A leucine on a helix of the target, a PAS domain-containing protein, sits among aromatic side chains from the heavy chain of an antibody Fv. The light chain reaches across to neighbouring loops and another helix. Every structure and every effect on binding described here is a computer's prediction, not a measurement.

Target: MEKAEVIKAFHLMWDNYPESAMLIDKKRNIIAANKVAPSTGRIEGNKCALVEPLEQHKGCRAEEAWKNGEASYRKKVGKLGDVVSFWIPVDGYPDYLVHFSVGSIQKYEYNV

Starting Fv: VH: QVQLQQSGPDVVRPGVSVKISCKGSGYTFTDTYVHWVKQSHAKSLEWIGVIRPGDGFTKYNQKFKGKAAITVDKSSSTAYLELARLTSEDSAIYYCASNLIFTLMSYWGQGTSVTVSS VL: DIVLTQSPATLSVTPGDSVSLSCRASQTIYEALHWYQQKSHESPRLLIKYAKTLESGIPSRFSGSGSGTDFTLSINSVETEDFGMYFCQQVYKVPLTFGAGTKLELK

Modelled complex:
């Protein structure tokens, strides 16, 4: 299944996600990024490592997700409170992950 | 108070190399991205590439691979652009530009003029 | 590469006029577009980031609008210090690219 179909599906599903989301390959290239991602420096045609803080390599769970064929995550305390980051394999396309965070660039309140 | 100070103009013959410097002050050099941008006589701007001084990681515009090499000296907070095998098409003003975020260029050097003449 | 087409190439105005400068991208770049001003013999100066956000220290007579492929820089009541070149830049995809510029000049 072609890279182009995975990219199209990524944009269909993630463009309106209110934080950064990226589609990455095993070489850590950013092959697609959602609407918000450029505001954080995360853009297509770049390496994920180039746009992440230097210390983030130790917290990255992408290899775990590829190795196990299932989602991995990391939780930490960020500027706005708890941040959870996910690396999710694309089903049927083991060369690709979706990487995104919850709580990194906005705070989520309880519903009333 | 953030400053990017570039080296002075160069007039060179075809076929030689030139190395342009860009010294940053007023911020933490290793936390930034340093971009290089070419402005030709037609006033068009072309992105050459970028370096992250903290680890030396680079990304180049494909058009400048083999022409441009971007390096840093962290101890002097200085980025360098080396241009190889110069031709008249390399005559331009070269800028360094920087920000904490890859996609922003908030701070610019004053520009370095390179003139290639025989 | 993403091509940015700026129009008009030159815009001649009198101080006090309000003007709009156009930038069109060859594909959608959402809001990943910046605007720069470059006065004669100076470095580029960031005016508007991410299509609509005014950079700190830029006068409020400057504004940006648009998304997708069509973007506009507006100057409400041009002042004499505003004459010069204006460039758009996309930051959606590597390589980062610029438009060819619009010259704003005194009529």
């Amino acid at each position: 299944m072609e890279k182009a179909e995975v990219i199209k599906a990524f944009h269909l599903m993630w463009d309106n996600y209110p934080e950064s989301a990226m589609l990455i390959d095993k070489k850590r290239n950013i092959i697609a990024a959602n609407k918000v991602a450029p505001s954080t420096g995360r853009i297509e045609g770049n390496k994920c490592a180039l746009v992440e803080p230097l210390e983030q390599h130790k917290g990255c769970r992408a290899e775990e997700a590829w190795k196990n064929g299932e989602a991995s995550y990391r939780k930490k305390v960020g500027k706005l409170g708890d941040v959870v980051s996910f690396w999710i394999p694309v089903d049927g396309y083991p060369d690709y992950l979706v990487h995104f965070s919850v709580g990194s660039i906005q705070k989520y309140e309880y519903n009333v | 108070q953030v400053q990017l100070q570039q080296s002075g103009p160069d007039v060179v013959r075809p076929g030689v190399s030139v190395k342009i410097s860009c010294k940053g002050s007023g911020y933490t050099f290793t936390d930034t991205y340093v971009h290089w941008v070419k402005q030709s006589h037609a006033k068009s701007l072309e992105w050459i590439g970028v370096i992250r001084p903290g680890d030396g990681f680079t990304k180049y515009n494909q058009k400048f691979k083999g022409k441009a090499a971007i390096t840093v000296d962290k101890s002097s907070s200085t980025a360098y652009l080396e241009l190889a095998r110069l031709t008249s098409e390399d005559s331009a003003i070269y800028y360094c530009a920087s920000n904490l975020i890859f996609t922003l260029m908030s701070y610019w050097g004053q520009g370095t003029s390179v003139t290639v003449s025989s | 590469d993403i091509v940015l087409t700026q129009s008009p190439a030159t815009l001649s105005v009198t101080p006090g006029d309000s003007v709009s400068l156009s930038c069109r991208a060859s594909q959608t770049i959402y809001e990943a577009l910046h605007w720069y001003q470059q006065k004669s013999h100076e470095s580029p100066r960031l005016l508007i980031k991410y299509a609509k956000t005014l950079e700190s220290g830029i006068p409020s007579r400057f504004s940006g609008s648009g998304s997708g492929t069509d973007f506009t820089l507006s100057i409400n009541s041009v002042e004499t210090e505003d004459f010069g070149m204006y460039f758009c830049q996309q930051v959606y995809k590597v390589p980062l690219t610029f438009g060819a510029g619009t010259k704003l000049e005194l009529k």

Residues are numbered sequentially along each chain, not by an antibody scheme. Binder residues are marked heavy or light, and unmarked ones, such as that leucine, Leu50, belong to the target. Each mutant is made from the baseline, the best design so far, and compared with it.

Q: Light Val94, in CDR-L3, lies against Ile43, Gly45 and Asn46 and shares a backbone hydrogen bond with Glu44. Should light Val94→Ser go into the affinity-maturation round?

A: Yes; it is predicted to boost binding, and it joins the baseline. Serine gives up Ile43, keeps the backbone bond and the Gly45 contact, and hydrogen-bonds to Asn46. A small polar side chain seems to suit this loop.

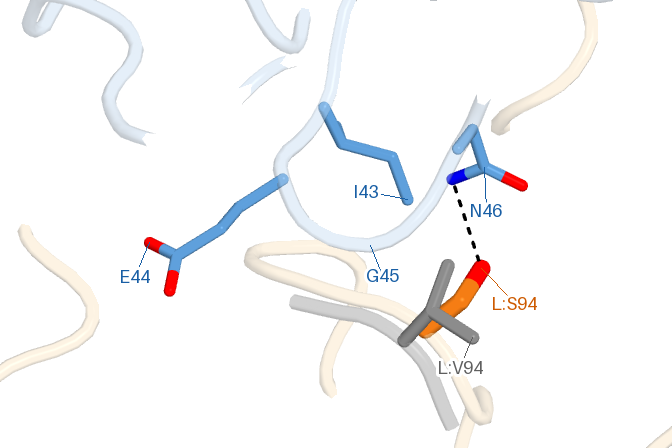
Light Val94→Ser beside Ile43 through Asn46, with the old side chain gray, the new one orange and target residues blue. Here and below, any dashes link polar atoms that lie close in one sampled model; the text follows the consensus of the predictions, so the two can differ.

Q: Heavy Lys59 bonds to the Gly45 backbone and touches Leu50, while heavy Thr103 bonds to the Pro38 backbone and touches Gly41 and Ile43. Heavy Gly54 grazes Leu54, and light Val91 grazes Pro38 and Ile43. Do heavy Gly54→Phe, heavy Lys59→Tyr, heavy Thr103→Arg and light Val91→Tyr leave binding better or worse?

A: Far worse, by prediction, so the baseline stays. No reliable pose emerges. Three small residues become bulky ones, which may crowd the interface.

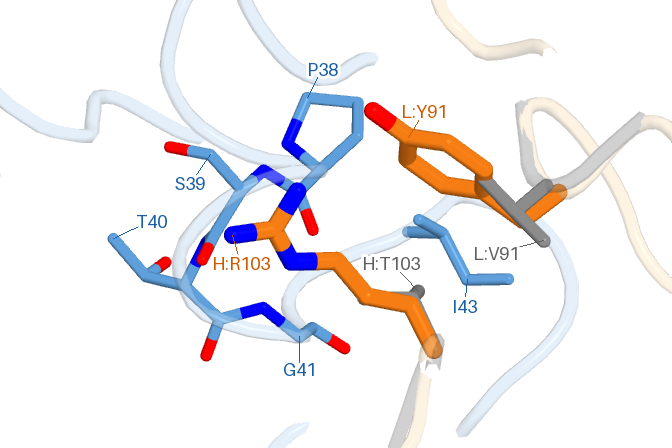
Heavy Thr103→Arg and light Val91→Tyr, overlaid on the baseline pose near Pro38, Gly41 and Ile43.

Q: Light Tyr50 lies against Pro38 and Ser39 and bonds to the Pro38 backbone, as heavy Lys59 does to that of Gly45. Light Tyr92 and light Leu96 only skim the surface around Ile43. True or false: combining heavy Lys59→Asn, light Tyr50→Arg, light Tyr92→Leu and light Leu96→Phe loosens binding.

A: True; predicted binding is much weaker, and the mutant is dropped. It cannot be placed with confidence, so losing those backbone bonds is only a possible cause.

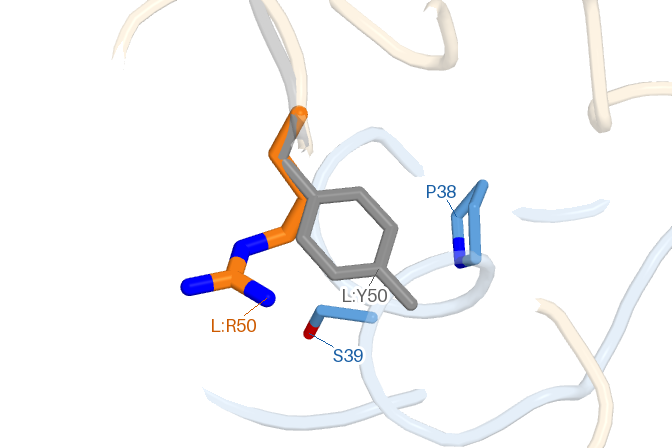
Light Tyr50→Arg, overlaid on the baseline pose near Pro38 and Ser39.

Q: Heavy Asp55 touches Leu54, light Ala32 rests on Pro38, light Tyr92 skims His11, Ile43 and Glu44, and light Ser94 bonds to Glu44 and Asn46. What do heavy Asp55→Glu, light Ala32→Val, light Tyr92→Leu and light Ser94→Glu do to affinity?

A: They sharply reduce predicted affinity and are not kept. With no trustworthy pose, the contacts cannot say which is responsible.

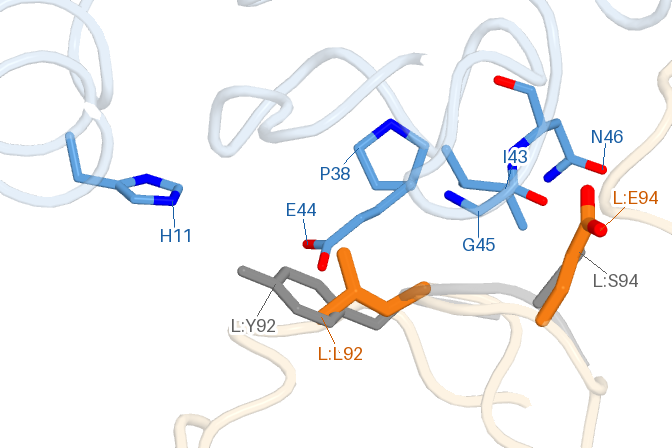
Light Ser94→Glu and light Tyr92→Leu, overlaid on the baseline pose near His11, Glu44 and Asn46.

Q: In CDR-H2, heavy Asp55 touches Leu54, and heavy Phe57 lies against Lys47 and Leu50. Should heavy Asp55→Phe and heavy Phe57→Ile go forward?

A: Yes; computed binding improves, and both enter the baseline. The new phenylalanine meets Leu54, and the isoleucine sits against Ala49 and Leu50. Nonpolar side chains probably match this greasy patch better than a carboxylate does, though the two effects cannot be separated.

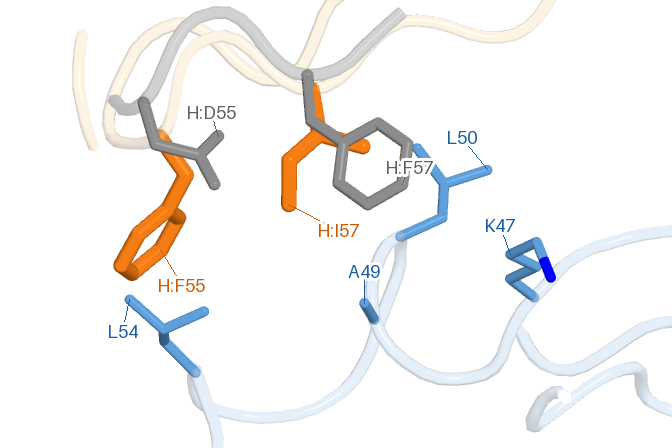
Heavy Asp55→Phe and heavy Phe57→Ile with Lys47, Ala49, Leu50 and Leu54.

Q: Light Ser94 touches Gly45 and bonds to Glu44 and Asn46. Does light Ser94→Glu alone leave binding better or worse?

A: Far worse in the model, with no dependable pose, so serine stays. Glutamate may be too long for this spot, or be repelled by Glu44. It could also account for the earlier loss in the mutant that included it.

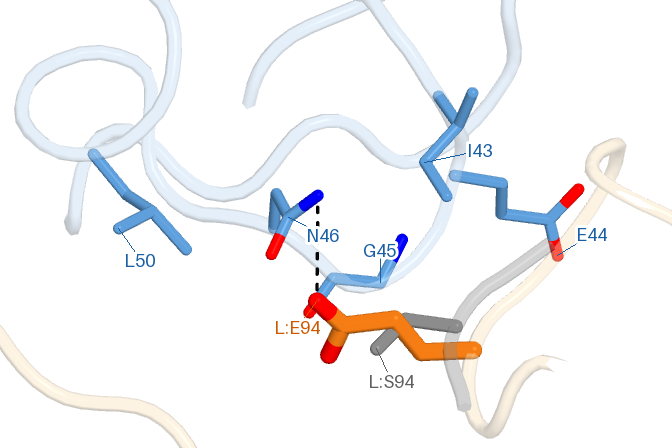
Light Ser94→Glu beside Glu44, Gly45 and Asn46.

Q: Light Tyr30 now hydrogen-bonds to His11 and Asp15 and leans on Lys35, while light Tyr50 touches Ser39. True or false: the mutant with light Tyr30→Thr and light Tyr50→Lys binds less tightly.

A: True, as predicted here, and the baseline stands. Threonine reaches only Lys35, lysine still touches Ser39, and light Tyr92 loses a backbone bond to Glu44. Threonine may be too short to span its patch.

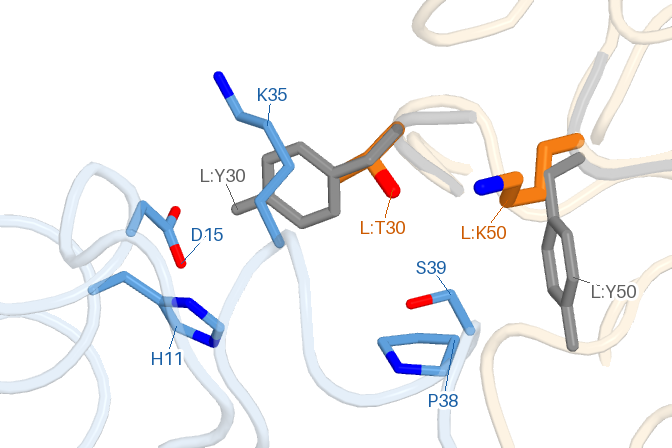
Light Tyr30→Thr and light Tyr50→Lys with His11, Asp15, Lys35 and Ser39.

Q: Heavy Arg52 bonds to the backbone of Ala49, Leu50 and Glu52, and heavy Phe55 touches Leu54. Light Tyr30 spans His11, Asp15 and Lys35, and light Tyr50 meets Ser39. What happens to affinity with heavy Arg52→Ile, heavy Phe55→Pro, light Tyr30→Arg and light Tyr50→Glu?

A: It is predicted to fall steeply, and none is kept. The pose is uncertain, but removing three aromatic rings plausibly costs packing on both chains.

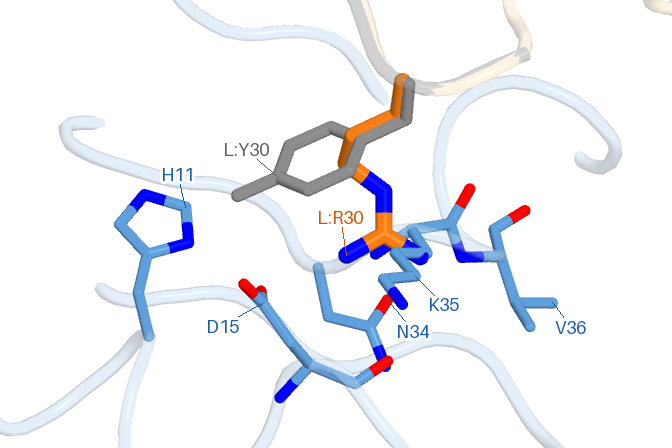
Light Tyr30→Arg, overlaid on the baseline pose near His11, Asp15 and Lys35.

Q: Heavy Tyr33 bonds to the Leu50 backbone and presses against Leu50 and Val51. Heavy Phe55 touches Leu54, heavy Ile101 brushes Ser39 through Gly41, and light Tyr50 touches Ser39. Should heavy Tyr33→Arg, heavy Phe55→Met, heavy Ile101→Ala and light Tyr50→Ala be adopted?

A: No; they are expected to undermine binding severely, and no convincing complex forms in the model. A charge beside Leu50, or gaps left by the alanines, could be the cause.

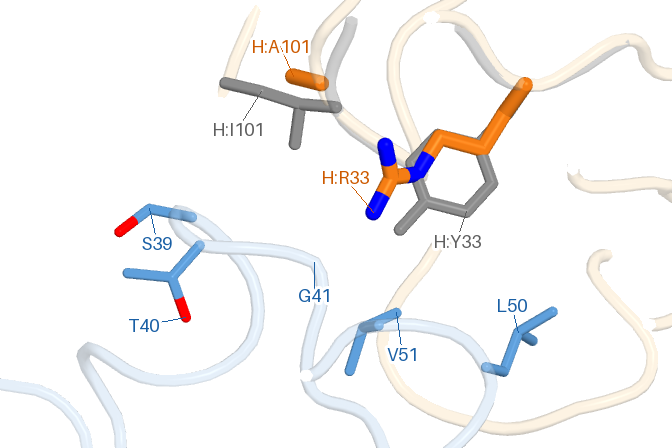
Heavy Tyr33→Arg and heavy Ile101→Ala, overlaid on the baseline pose near Thr40, Leu50 and Val51.

Q: Heavy Lys59 bonds to the Gly45 backbone and lies along Asn46. Is binding better or worse with heavy Lys59→Leu?

A: Predicted binding is much worse, so lysine stays. Leucine touches Asn46 and Leu50 but cannot bond to Gly45, and light Ser94 also loses its bond to Asn46. Nonpolar contact apparently cannot replace the hydrogen bonds to this loop.

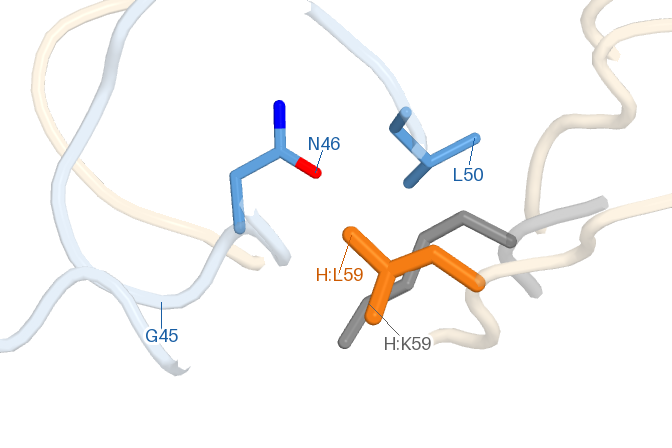
Heavy Lys59→Leu with Gly45, Asn46 and Leu50.

Q: Heavy Phe102, in CDR-H3, nestles among Gly41, Ile43, Leu50 and Val51. Heavy Arg52 holds the backbone around Leu50, heavy Phe55 meets Leu54, and heavy Lys59 bonds to Gly45. True or false: heavy Arg52→Val, heavy Phe55→Ile, heavy Lys59→Gln and heavy Phe102→Tyr together weaken binding.

A: True; modelled binding is weaker, and the baseline holds. Glutamine bonds to the Gly45 and Lys47 backbone, tyrosine bonds to Asn46 but leaves Val51, isoleucine touches Pro53, and valine keeps only contact with Leu50. The new bonds seem not to offset what is lost.

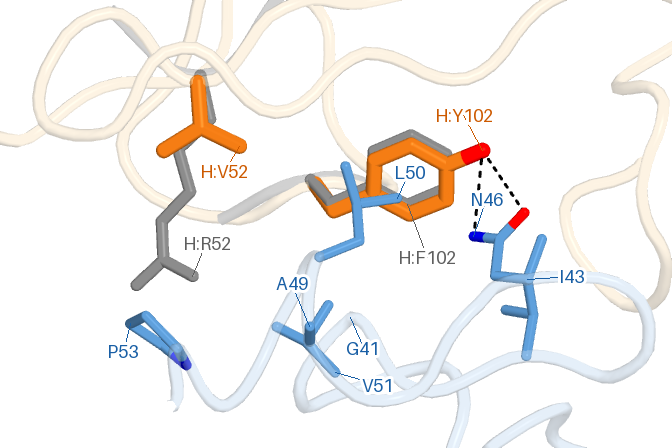
Heavy Phe102→Tyr and heavy Arg52→Val with Ile43, Asn46, Leu50 and Val51.

Q: Heavy Arg52 and heavy Phe55 engage the stretch from Ala49 to Leu54. Light Tyr92 and light Ser94 bond to the Glu44 backbone, the serine also to Asn46. What do heavy Arg52→Leu, heavy Phe55→Asp, light Tyr92→Leu and light Ser94→Val do to affinity?

A: Computed affinity drops greatly, with no clear pose, and the mutant is set aside. Two of these mutations reverse earlier accepted ones, which may contribute.

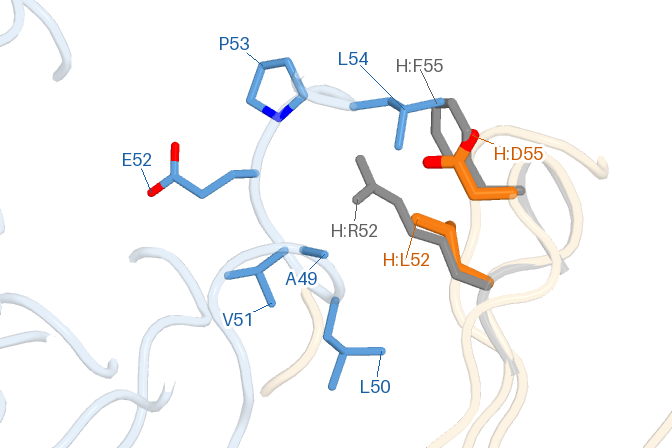
Heavy Arg52→Leu and heavy Phe55→Asp, overlaid on the baseline pose along Ala49 through Leu54.

Q: Heavy Ile57 and heavy Phe102 flank Leu50, light Tyr30 bonds to His11 and Asp15, and light Tyr92 bonds to the Glu44 backbone. Should heavy Ile57→Met, heavy Phe102→Leu, light Tyr30→Phe and light Tyr92→Arg go forward?

A: Optional; predicted binding is about equal, and the baseline is unchanged. Methionine and leucine both keep Leu50, though leucine loses Ile43. Phenylalanine touches His11, Asp15 and Lys35 without hydrogen bonds, while arginine adds a bond to His11 and a salt bridge to Glu44. Gains and losses may cancel.

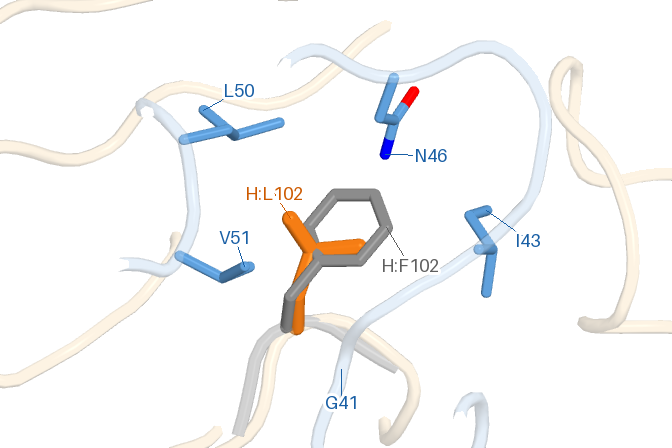
Heavy Phe102→Leu with Gly41, Ile43, Leu50 and Val51.

Q: Heavy Arg52 bonds to the backbone of Ala49, Leu50 and Glu52 and touches Val51. Does heavy Arg52→Lys leave binding better or worse?

A: Neither; modelled binding looks about equal, and arginine stays. Lysine makes no lasting contact, while heavy Phe55 gains Leu50 and Val51. The arginine's bonds therefore appear dispensable, perhaps because the ring compensates.

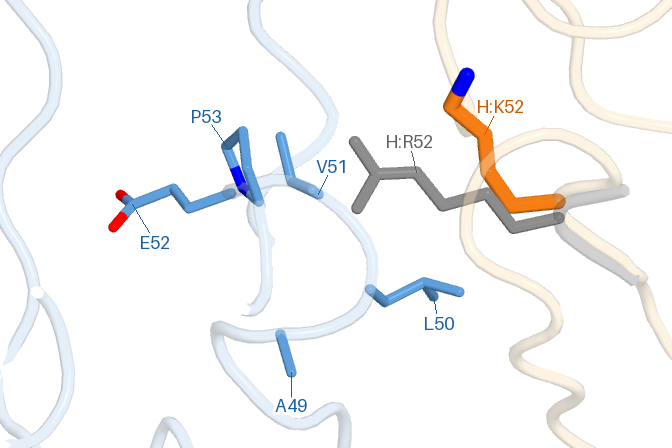
Heavy Arg52→Lys beside Ala49 through Pro53.

Q: Heavy Phe55 touches Leu54, and heavy Thr103 bonds to the Pro38 backbone while resting on Gly41. True or false: heavy Phe55→Trp with heavy Thr103→Arg binds less tightly.

A: True, by a wide predicted margin, so neither is kept. Both mutants with heavy Arg103 lack a reliable pose, suggesting too little room there, although that mutation is not tested alone.

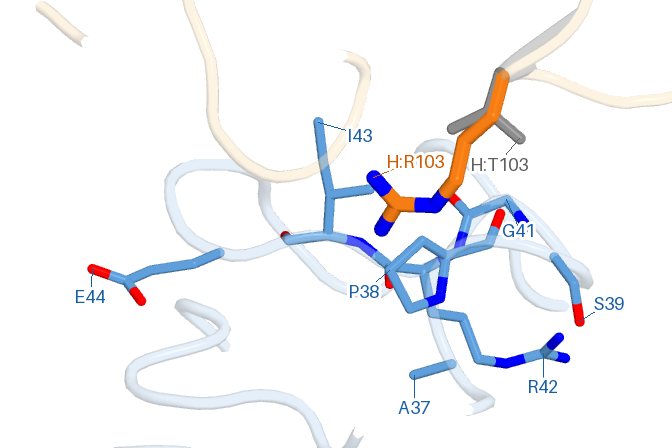
Heavy Thr103→Arg, overlaid on the baseline pose near Pro38, Gly41 and Ile43.

Q: Heavy Leu100 has no stable target contact. Light Tyr30 bonds to His11 and Asp15, light Tyr50 touches Ser39, and light Tyr92 bonds to the Glu44 backbone. What do heavy Leu100→Lys, light Tyr30→Leu, light Tyr50→Phe and light Tyr92→Phe do to affinity?

A: They raise predicted affinity, and this mutant becomes the baseline. Light Leu30 lies against Asp15 and Lys35 without hydrogen bonds, light Phe50 adds Pro38, and light Phe92 adds His11 while keeping its backbone bond. The lysine stays clear of the target. Better nonpolar packing may explain the gain, but no single mutation can claim it.

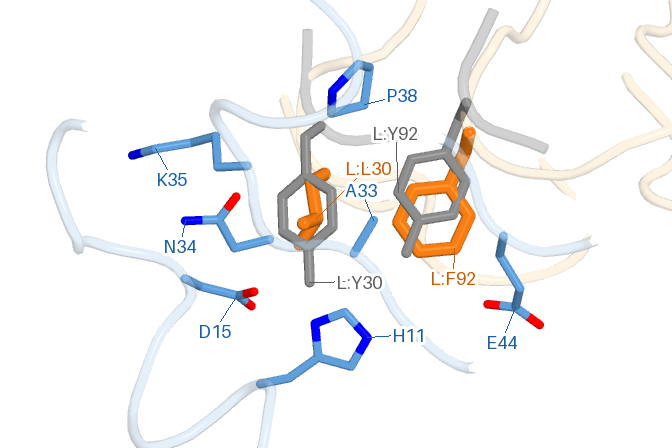
Light Tyr30→Leu and light Tyr92→Phe with His11, Asp15, Lys35 and Glu44.

Q: Heavy Arg52 now bonds to the Leu50 and Val51 backbone, and heavy Phe55 covers Glu52 and Pro53. Light Phe50 covers Pro38 and Ser39, and light Ser94 bonds to Asn46. Should heavy Arg52→Tyr, heavy Phe55→Asp, light Phe50→Tyr and light Ser94→Val be adopted?

A: No; they are predicted to undermine binding badly. Heavy Tyr52 only grazes Pro53, heavy Asp55 loses touch with the target, and light Val94 trades the Asn46 bond for Ile43 contact. These losses probably outweigh the bond light Tyr50 makes to the Pro38 backbone.

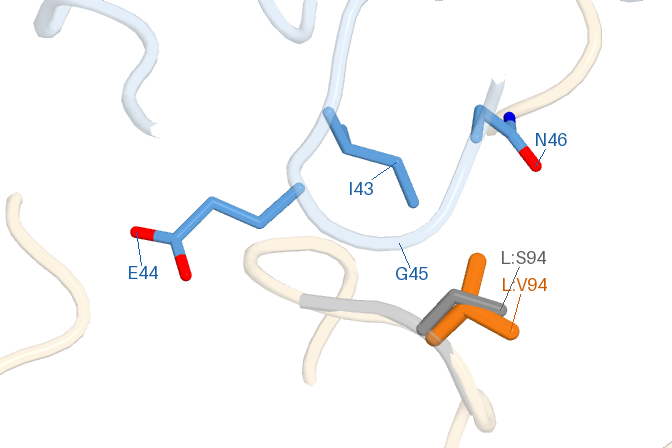
Light Ser94→Val beside Ile43 through Asn46.

Q: Light Glu31 touches Lys35, light Phe50 covers Pro38 and Ser39, and light Val91 and light Leu96 just reach Ile43. Is binding better or worse with light Glu31→Asp, light Phe50→Tyr, light Val91→Glu and light Leu96→Phe?

A: Far worse, by prediction, and the baseline stays. No firm pose is found; added charge or bulk near the nonpolar Ile43 is one possible reason.

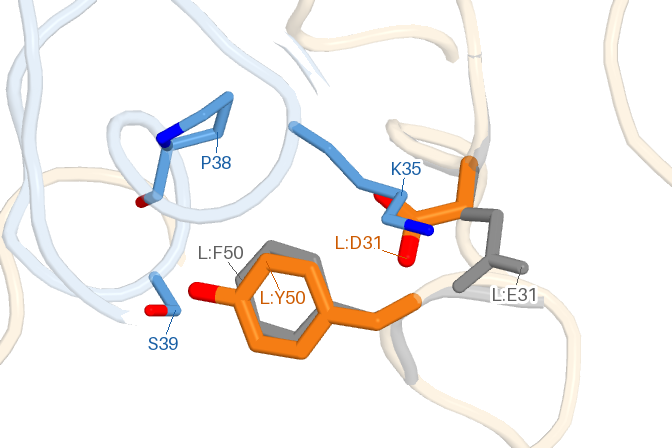
Light Phe50→Tyr and light Glu31→Asp, overlaid on the baseline pose near Lys35, Pro38 and Ser39.

The best design overall carries heavy Asp55→Phe, heavy Phe57→Ile, heavy Leu100→Lys, light Tyr30→Leu, light Tyr50→Phe, light Tyr92→Phe and light Val94→Ser. It is predicted to bind far better than the start, through a confidently modelled interface.

Final Fv: VH: QVQLQQSGPDVVRPGVSVKISCKGSGYTFTDTYVHWVKQSHAKSLEWIGVIRPGFGITKYNQKFKGKAAITVDKSSSTAYLELARLTSEDSAIYYCASNKIFTLMSYWGQGTSVTVSS VL: DIVLTQSPATLSVTPGDSVSLSCRASQTILEALHWYQQKSHESPRLLIKFAKTLESGIPSRFSGSGSGTDFTLSINSVETEDFGMYFCQQVFKSPLTFGAGTKLELK

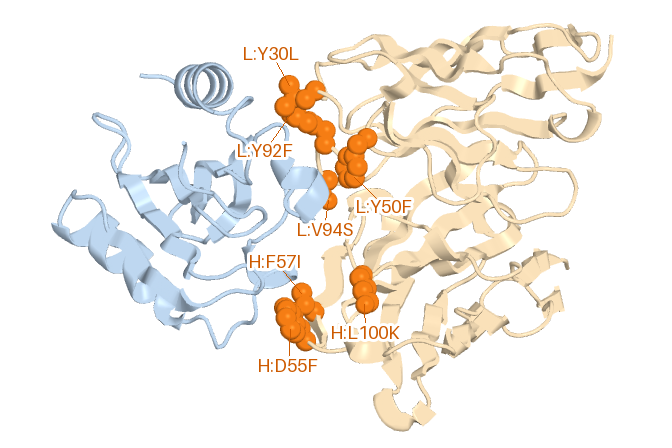
The whole final complex, with the target pale blue, the binder pale orange and the side chains that differ from the start as orange spheres.

The predictions favor nonpolar cover around the target's Leu50, supplied by heavy Tyr33 and heavy Phe102, with heavy Ile57 on Ala49 and heavy Phe55 on Glu52 and Pro53. They also favor, as a group, light Leu30, light Phe50 and light Phe92 against Lys35, Pro38 and His11.

Between these patches, the loop from Glu44 to Asn46 appears to want polar partners, and single mutations give the clearest evidence here. Heavy position 59 does best with a hydrogen-bond donor reaching the Gly45 backbone, and light position 94 with a small hydroxyl for Asn46. Light Lys93 adds a salt bridge to Glu44, though its worth is untested. Elsewhere, heavy position 52 accepts arginine or lysine.

The predictions argue against leucine at heavy 59 and glutamate at light 94. Less certainly, since the evidence comes from combined mutations, they disfavor arginine at heavy 103, bulk or charge at light 91, and charged residues at light 50.